Engineer: The target is pyridoxamine 5'-phosphate oxidase, from bacteria: MLIESMTRQASLDLLKRARVARLGYIHDGQPYIVPMLLAYNVDYLYSISTEGQKIDAMRANPRVCVEVDDLVTTQQWETVVVLGQYEDLPHTEEHEASRAHAHALLQGSRPMWWEPGYVKTIVDGKERPLEVLYFRIHIDQISGRRGLPG
The starting minibinder is: MKRVDISDREMSELVEGIERGARKIKRFSEKGVDVDALREKGREAGKEHHEKNPEDAEKFLEGVETSDDPEIIAALVAFGMFLYAYLLEQRAQ

Here is the predicted structure of the unmutated complex.
Amino acid sequence: MLIESMTRQASLDLLKRARVARLGYIHDGQPYIVPMLLAYNVDYLYSISTEGQKIDAMRANPRVCVEVDDLVTTQQWETVVVLGQYEDLPHTEEHEASRAHAHALLQGSRPMWWEPGYVKTIVDGKERPLEVLYFRIHIDQISGRRGLPG
Amino acid sequence: MKRVDISDREMSELVEGIERGARKIKRFSEKGVDVDALREKGREAGKEHHEKNPEDAEKFLEGVETSDDPEIIAALVAFGMFLYAYLLEQRAQ
């Protein structure tokens, strides 16, 4: 098996075909890793989430990492790590275009759970609509490694 | 490059240009401009411009960067949003 560094373009190609990534963030000095939906476009990784601890943490400390992989066998695989910074895409007039762009990019990999009224949560024993948020991560650094059969 | 043959980078630059224009409108609001009236006038002008000449993404970006006229910026932002929606639809075909 040959292990080598991927070019920037090969690393971006993996990001282009990935639909789910692993998002790393810091909350009170503790690293966390959670799954995230992913749509890569140019300088950004776009995603959708609900309110919660990870969003609060990333608003407080925007330095994050994102990992994707394509693991075919133990001797054939690709992995990419992105270092970047979280950016809110709040529901404001200023971010209307970026929110529309995020929505369009994620539409091909969208889960049903973000449609209006489709996703609900339980608060005090009662159902409530689950609010969704768009965000993006500016790509500061990208690195990829791959294994090839020997 | 054809009007409907736009790259991912060009689409991203259009979105960022619209946002720069939107930030200028926010600053006009902070100075007391009635932005609801401004957006309504801009929407009509931007729609008309897009219908007549839908290929000016580069001139759009230059206009947003160089103008501080509220009515011009509002028209440019509206034009940018119509252009973005049009280009999305074209790429989906």
């Amino acid at each position: 098996m040959l292990i080598e560094s991927m070019t920037r373009q090969a690393s971006l190609d993996l990001l282009k075909r990935a639909r789910v990534a692993r998002l790393g963030y810091i909350h009170d000095g503790q690293p966390y890793i959670v799954p995230m939906l992913l749509a890569y476009n140019v300088d950004y990784l776009y995603s959708i989430s609900t309110e919660g601890q990870k969003i609060d943490a990333m608003r407080a400390n925007p330095r994050v990492c994102v990992e994707v992989d394509d693991l075919v066998t133990t001797q054939q695989w690709e992995t990419v790590v992105v270092l970047g910074q979280y950016e809110d895409l709040p529901h404001t007039e200023e971010h209307e275009a970026s929110r529309a762009h995020a929505h369009a990019l994620l539409q091909g990999s969208r889960p049903m759970w973000w449609e209006p009224g489709y996703v609900k949560t339980i608060v005090d024993g009662k159902e409530r609509p689950l609010e969704v948020l768009y965000f993006r991560i500016h790509i500061d650094q990208i690195s990829g490694r791959r294994g090839l059969p020997g | 490059m054809k009007r409907v043959d736009i790259s991912d980078r060009e689409m991203s630059e259009l979105v960022e240009g619209i946002e720069r224009g939107a930030r200028k409108i926010k600053r006009f609001s902070e100075k007391g401009v009635d932005v609801d009236a401004l957006r309504e006038k801009g929407r009509e002008a931007g729609k008309e411009h897009h219908e007549k000449n839908p290929e000016d993404a580069e001139k759009f970006l230059e206009g947003v960067e160089t103008s501080d006229d509220p009515e011009i910026i509002a028209a440019l932002v509206a034009f940018g949003m119509f252009l973005y929606a049009y280009l999305l639809e074209q790429r989906a075909q």
Every structure and every binding outcome here is computed, not measured, so read each effect as a prediction. In the first round, the binder takes I18→V/E19→T, both on helix 1. In terms of binding, is this variant an improvement or a regression over the working design?

Analyst: In the starting model, I18 packs against the target's A97, and E19 hydrogen-bonds to the target's S98. The variant is a predicted regression, and a large one, so the start remains the working design. Neither V18 nor T19 gets a reliable placement. Both side chains are smaller, and T19 also lacks the negative charge of E19, so a weaker grip on this stretch is a fair inference, though the pair can't be separated.

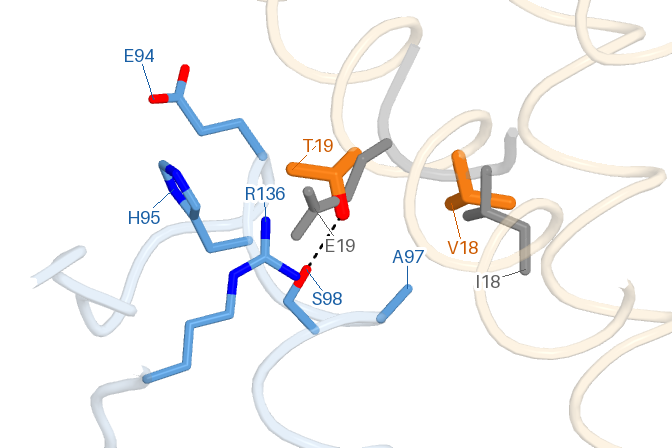
I18→V and E19→T on the binder, old side chains in gray and new ones in orange, with the target's E94, H95, A97, S98 and R136 in blue. In every panel, a dashed line is a polar contact in that particular model; the text counts only contacts that most of the models share.

Engineer: Next is A22→V/K26→R, further along helix 1. Would it likely compromise the binder's hold on the target?

Analyst: A22 rests against the target's E94, and K26 forms a salt bridge with that same residue. Yes, the hold is predicted to be badly compromised, and the pair is dropped. Yet V22 touches both E93 and E94 of the target, and R26 keeps the salt bridge. The contacts don't explain the result.

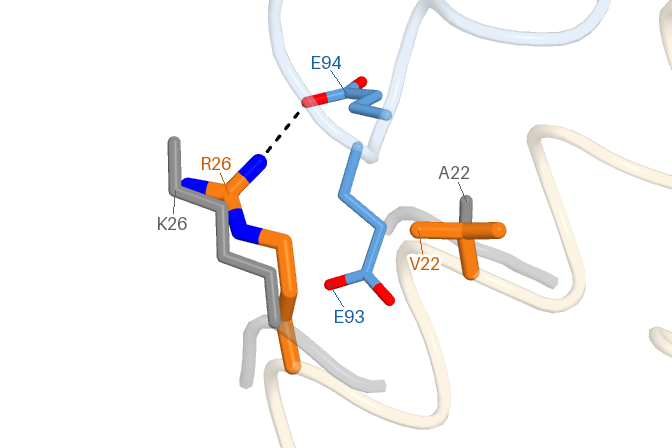
A22→V and K26→R beside the target's E93 and E94.

Engineer: Now E16→W on helix 1, with R39→K on helix 2. Does the pair help or hurt?

Analyst: E16 only grazes the target's Y44, while R39 lies against the target's E93. The pair hurts, by a wide margin in the predictions, and the working design is unchanged. W16 packs on the target's D43 and Y44, and K39 makes a salt bridge with E93. Elsewhere, S12 gains a hydrogen bond to the target's N41 and E19 a salt bridge with R136, while K26 loses its bridge to E94. More contacts evidently don't guarantee a better ranking; the bulk of W16 may be disruptive, but that is only an inference.

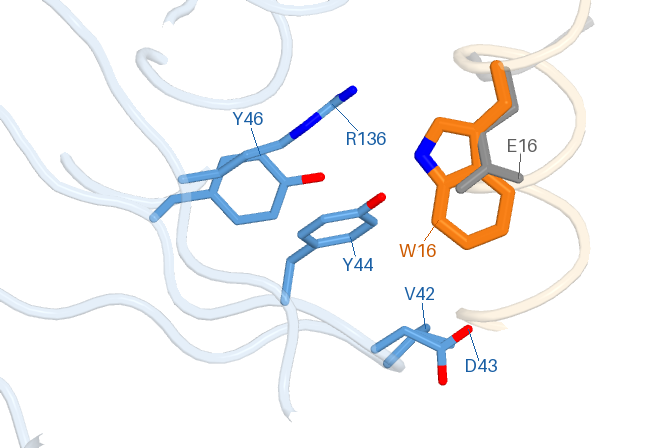
E16→W, with the target's V42, D43, Y44, Y46 and R136.

Engineer: The next substitution is V15→Q/Y84→S, spanning helices 1 and 4. Improvement or regression?

Analyst: V15 packs on the target's A97, S98 and H101. Y84 packs on A100 and H101 and also hydrogen-bonds to H101. This is a large predicted regression, so neither change is kept. The model can't place Q15 or S84 with confidence. Both swaps trade nonpolar surface for polarity, which probably suits this alanine-lined face poorly.

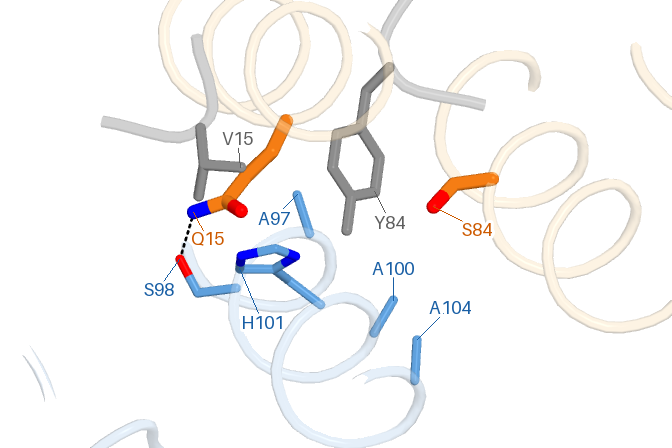
V15→Q and Y84→S, with the target's A97, S98, A100, H101 and A104.

Engineer: What about R9→D on helix 1 with Y84→F on helix 4? Would that likely compromise the hold?

Analyst: R9 makes a salt bridge with the target's D43, and Y84 has the contacts just described. Yes, the predicted hold is weaker, and the start still stands. D9 only brushes the target's V42. F84 keeps the packing on A100 and H101 and adds A97, but has no hydroxyl to hydrogen-bond with. K26 also loses its bridge to E94. The likelier burden is D9, which puts a negative charge where a positive one had faced D43, although the round doesn't isolate it.

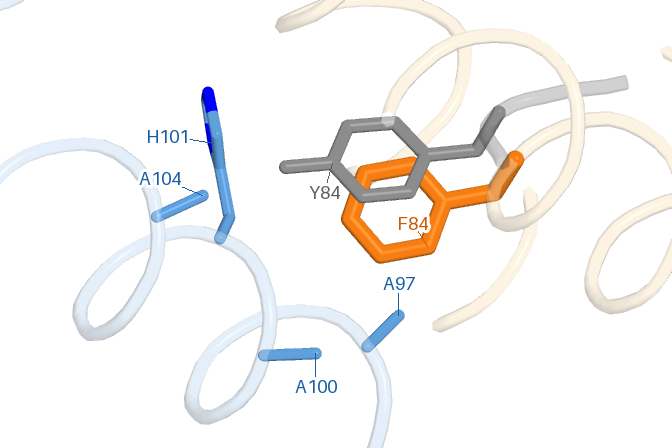
Y84→F, with the target's A97, A100, H101 and A104.

Engineer: Then I18→E on helix 1 and M81→V on helix 4. Help or hurt?

Analyst: I18 packs on the target's A97, and M81 covers E96 and A97. Together the changes hurt, with a large predicted loss, and they go no further. Neither new side chain has a dependable position. A charged E18 is probably a poor partner for nonpolar A97; V81 is smaller than methionine, and its share of the loss is unknown.

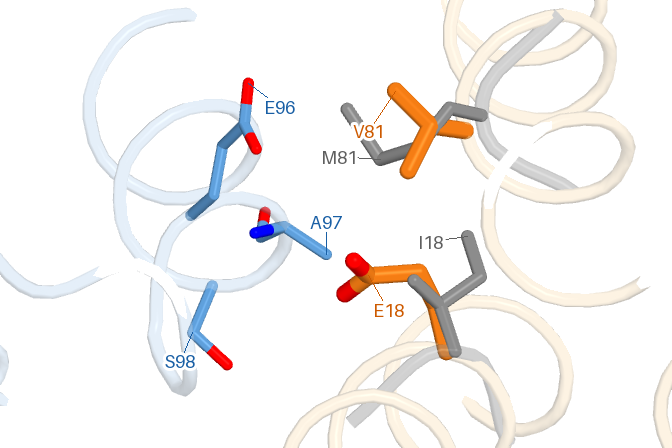
I18→E and M81→V, the variant laid onto the earlier design's pose, with the target's E96, A97 and S98.

Engineer: The next round pairs M11→L on helix 1 with Y84→L on helix 4. Is it an improvement or a regression over the working design?

Analyst: M11 has no steady contact with the target, whereas Y84 packs on A100 and H101 and hydrogen-bonds to H101. It is a predicted improvement, so both leucines carry forward. L11 just reaches H101, and L84 packs on A97. Nearby, L88 now covers A100 and H101, and E19 touches H95. Perhaps a nonpolar L84 suits this face better than a tyrosine, but L11 arrives with it and may share the credit.

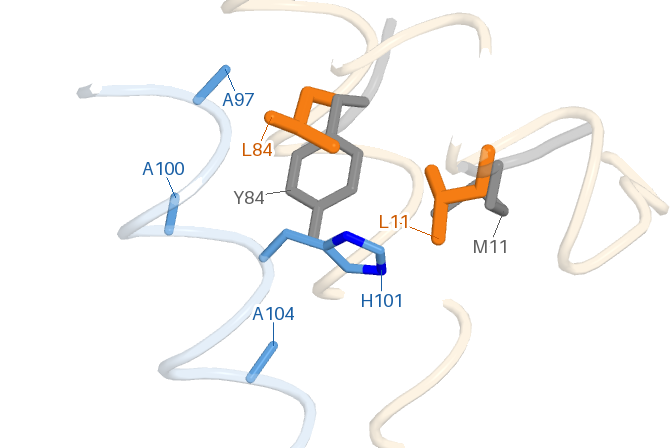
M11→L and Y84→L, with the target's A97, A100, H101 and A104.

Engineer: On that new working design, D8→Q/R23→Y changes two charged positions of helix 1. Would it likely compromise the hold?

Analyst: D8 lightly touches the target's K16, N41 and V42. R23 packs on E94 and pairs with it in a salt bridge. Yes, the model expects a severe loss, and the two leucines remain the only changes carried. Q8 and Y23 both lack a trustworthy placement. Each swap removes a charge opposite an oppositely charged target residue, a plausible cause that the pair can't divide.

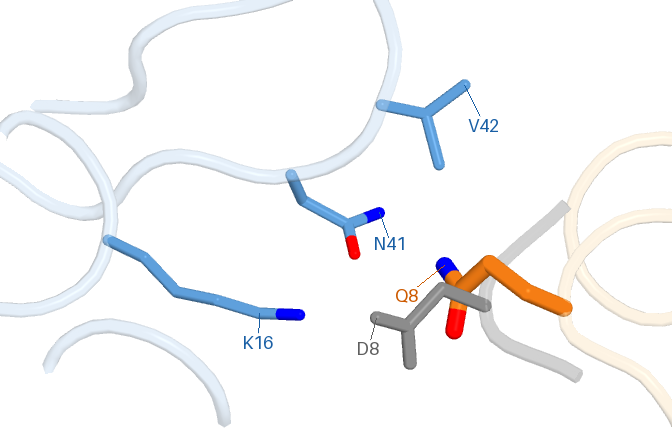
D8→Q, the variant laid onto the earlier design's pose, with the target's K16, N41 and V42.

Engineer: Next, A57→F on helix 3 and M81→Y on helix 4. Does this help or hurt?

Analyst: A57 makes no steady contact with the target, and M81 packs on E96 and A97. The prediction is that it hurts, plainly, so the pair is set aside. F57 still touches nothing steadily, and Y81 keeps both of M81's partners. The losses lie elsewhere: E19 from H95, A22 from E94, and L88 from H101. The contacts don't show which substitution is responsible.

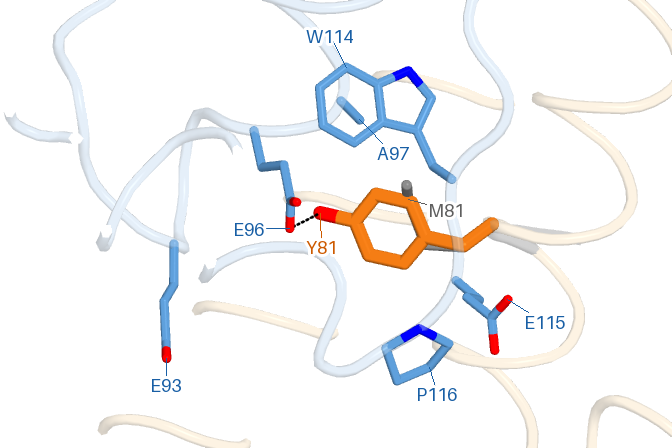
M81→Y, the old binder laid onto the new pose, with the target's E93, E96, A97, W114, E115 and P116.

Engineer: Now E19→D/K26→E, both on helix 1. Improvement or regression?

Analyst: E19 packs on the target's H95 and hydrogen-bonds to S98, both to its side chain and to its backbone. K26 is barely in touch with E94. This is a sharp regression in the predictions, and the working design holds its place. The binder's whole pose shifts, leaving D19 and E26 without steady contacts, and A22 and R23 lose their hold on E94. E26 adds a negative charge near E94, and D19 is shorter than glutamate; either could contribute.

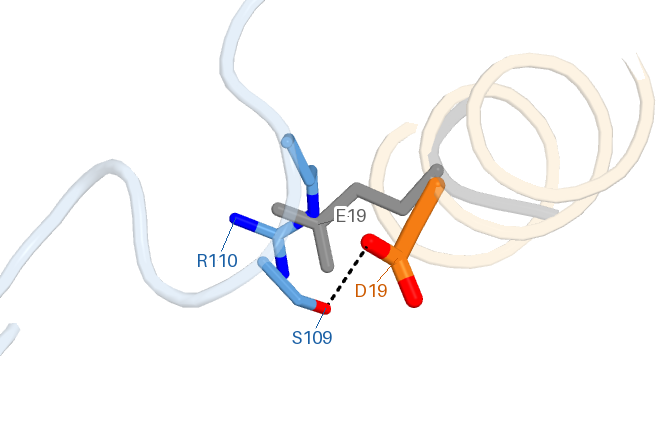
E19→D, the old binder laid onto the new pose, with the target's S109 and R110.

Engineer: Consider R9→I on helix 1 with L84→M on helix 4. Would the hold likely suffer?

Analyst: R9 bridges to the target's D43, and L84 packs on A97. Yes, the hold is expected to weaken, so R9 and L84 stay. I9 packs on V42, and M84 still packs on A97, but L88 lets go of A100 and H101. An uncharged I9 can't replace the salt bridge to D43, which may matter here, though M84 changes at the same time.

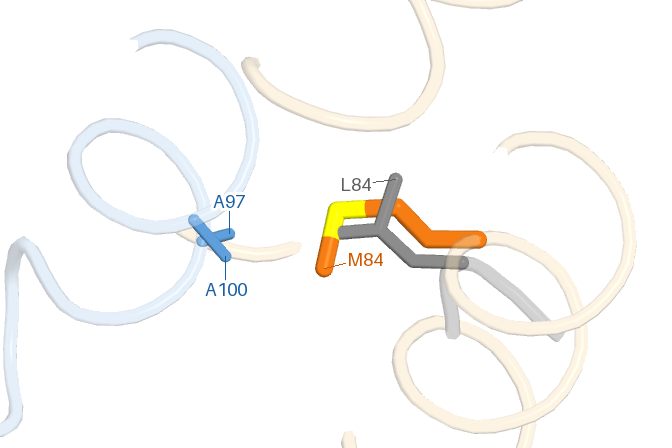
L84→M, with the target's A97 and A100.

Engineer: Another pair across the two helices: D8→T/L88→I. Help or hurt?

Analyst: D8 lightly touches the target's K16, N41 and V42, while L88 packs on A100, H101 and A104. It hurts, by a clear predicted margin, and isn't adopted. T8 no longer reaches K16, I88 no longer covers H101, and R9 loses its bridge to D43. Losing D8's negative charge near K16 is one plausible reason, not an isolated one.

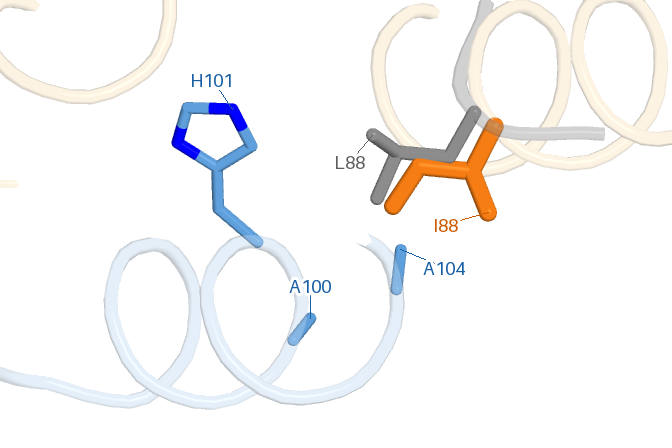
L88→I, with the target's A100, H101 and A104.

Engineer: K26→R returns, this time with I73→V on helix 4. Is the variant an improvement or a regression?

Analyst: K26 barely touches the target's E94, and I73 has no steady target contact. Neither: it is predicted to perform on par, and the working design is left alone. R26 forms a salt bridge with E94, while V73 stays out of contact. The extra bridge brings no visible gain, perhaps because lysine already supplies the same positive charge.

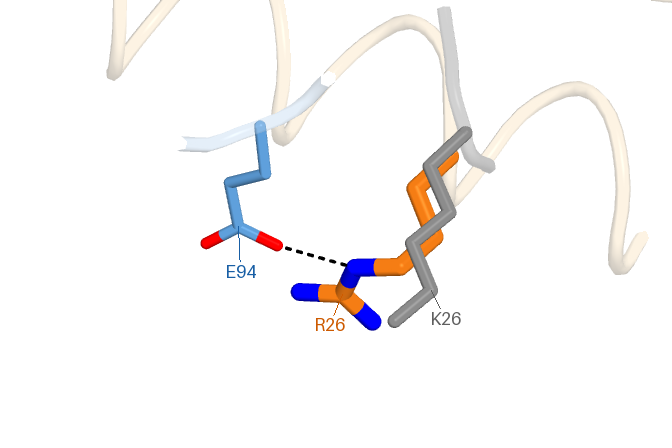
K26→R beside the target's E94.

Engineer: Then S12→Q on helix 1 with Y86→R on helix 4. Would this compromise the hold?

Analyst: S12 hydrogen-bonds to the target's N41, and Y86 has no steady contact. Unlikely; the hold is predicted to tighten, and both substitutions join the working design. Q12 packs on V42, D43 and Y44 and hydrogen-bonds to D43, at its side chain and its backbone. E19 gives up H95 and the backbone of S98. R86 still touches nothing steadily. The longer, polar Q12 probably accounts for the new contacts, but the gain in ranking can't be credited to it alone.

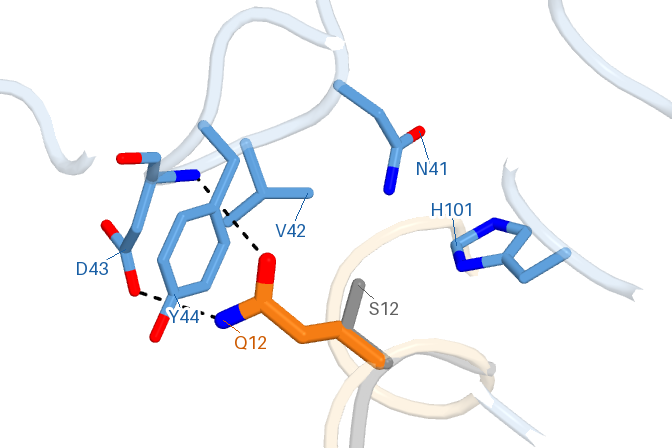
S12→Q, with the target's N41, V42, D43, Y44 and H101.

Engineer: Against that updated design, V4→I in a loop and M81→F on helix 4. Help or hurt?

Analyst: V4 doesn't contact the target steadily, and M81 packs on E96 and A97. Neither, by the predictions; the ranking is about the same, so V4 and M81 stay. F81 keeps both partners and I4 gains none. E19 regains the backbone of S98, while Q12 loses the backbone of D43, A22 loses E94 and R39 loses its packing on E93. Phenylalanine is also large and nonpolar, which may be why it is tolerated.

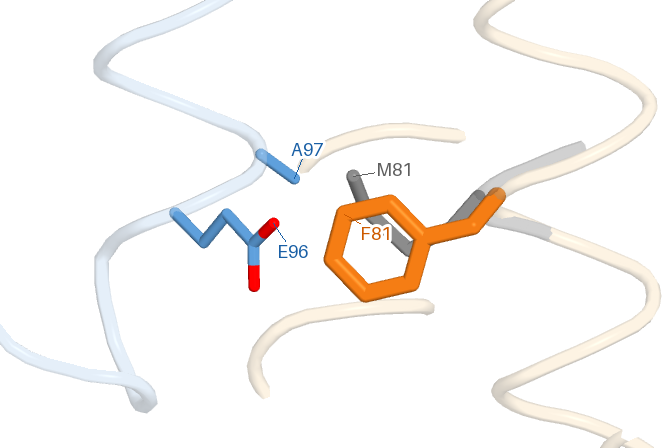
M81→F, with the target's E96 and A97.

Engineer: Next come L11→F on helix 1 and R39→Q on helix 2. Improvement or regression?

Analyst: L11 grazes the target's H101, and R39 packs on E93 and forms a salt bridge with it. It is a predicted regression of plain size, and neither change is kept. F11 packs fully on H101, but Q39 barely meets E93, M81 loses A97, and L88 loses H101 and A104. Neutral Q39 can't pair with the charge on E93, a likely cost, with F11 as a possible second one.

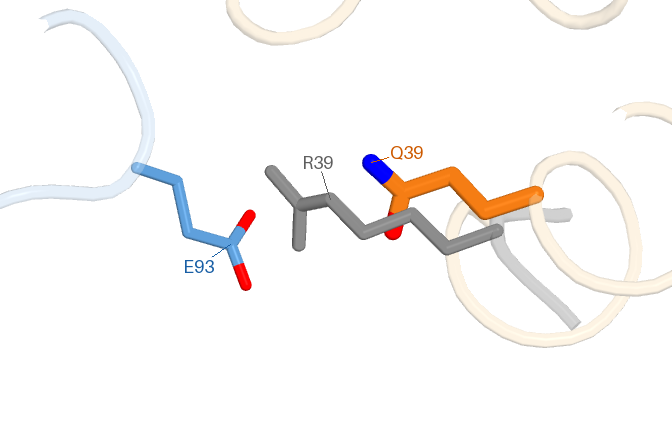
R39→Q beside the target's E93.

Engineer: A22→V is back, now with A45→N on helix 2. Would it compromise the hold?

Analyst: A22 packs on the target's E94, and A45 has no steady contact. Unlikely; the predicted hold stays about the same, and the working design doesn't change. V22 reaches E93 as well as E94, E19 regains the backbone of S98, and N45 stays out of contact. The added nonpolar contact beside two acidic residues probably counts for little.

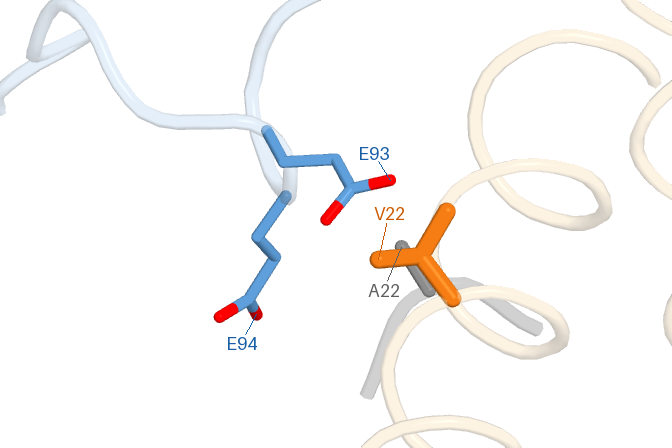
A22→V, with the target's E93 and E94.

Engineer: And A22→V/M81→F together, on helices 1 and 4?

Analyst: A22 touches the target's E94, and M81 covers E96 and A97. The pair neither helps nor hurts in the predictions, so it isn't carried forward. V22 sits on E93 instead, and F81 keeps E96 and A97. E19 regains the backbone of S98, while Q12 loses that of D43 and R39 its packing on E93. These small trades appear to balance out.

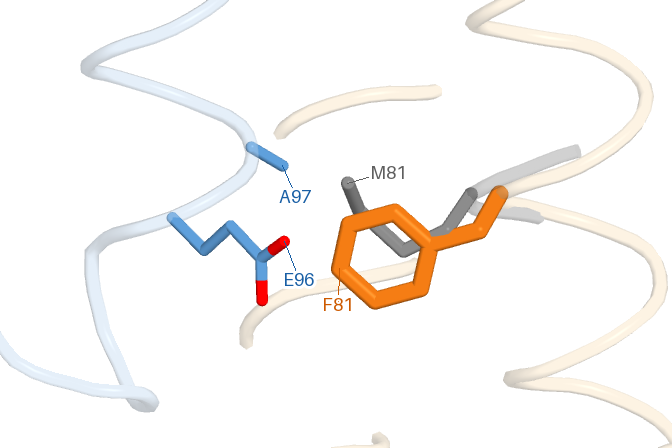
M81→F, with the target's E96 and A97.

Engineer: Which design ends up on top?

Analyst: The one carrying M11→L, Y84→L, S12→Q and Y86→R, predicted to bind better than the start: MKRVDISDRELQELVEGIERGARKIKRFSEKGVDVDALREKGREAGKEHHEKNPEDAEKFLEGVETSDDPEIIAALVAFGMFLLARLLEQRAQ

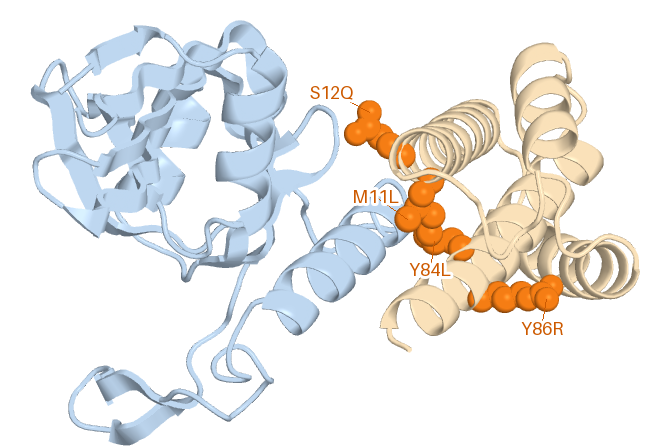
The whole final complex, target in pale blue and binder in pale orange, with the side chains that differ from the start as orange spheres.

Engineer: So what does this target want from a binder?

Analyst: The predictions favor a nonpolar ridge flanked by matched charges. V15, I18, M81, L84 and L88 cover the target's helix from E96 to A104. Polar or charged replacements at 15 and 18 appear only in heavily losing pairs. Leucine looks best at 84, and 81 accepts methionine or phenylalanine.

Around that ridge, charge should oppose charge: D8 toward K16, R9 toward D43, and R23 and R39 toward E94 and E93. Every variant that removes one of these charges ranks lower, though always with a partner change. E19, facing S98, fares badly as threonine or aspartate, again in pairs. Q12 suits the D43 loop, while position 26 seems content with either lysine or arginine.

What to avoid is negative charge at 9 or 26, polar side chains in the ridge, and judging by contact count alone: W16 adds contacts in a variant that falls far behind. A22→V also calls for caution, since it is neutral in two later pairs but part of a large early loss. Because substitutions come in pairs, these remain leanings, and only an experiment can show whether the design binds.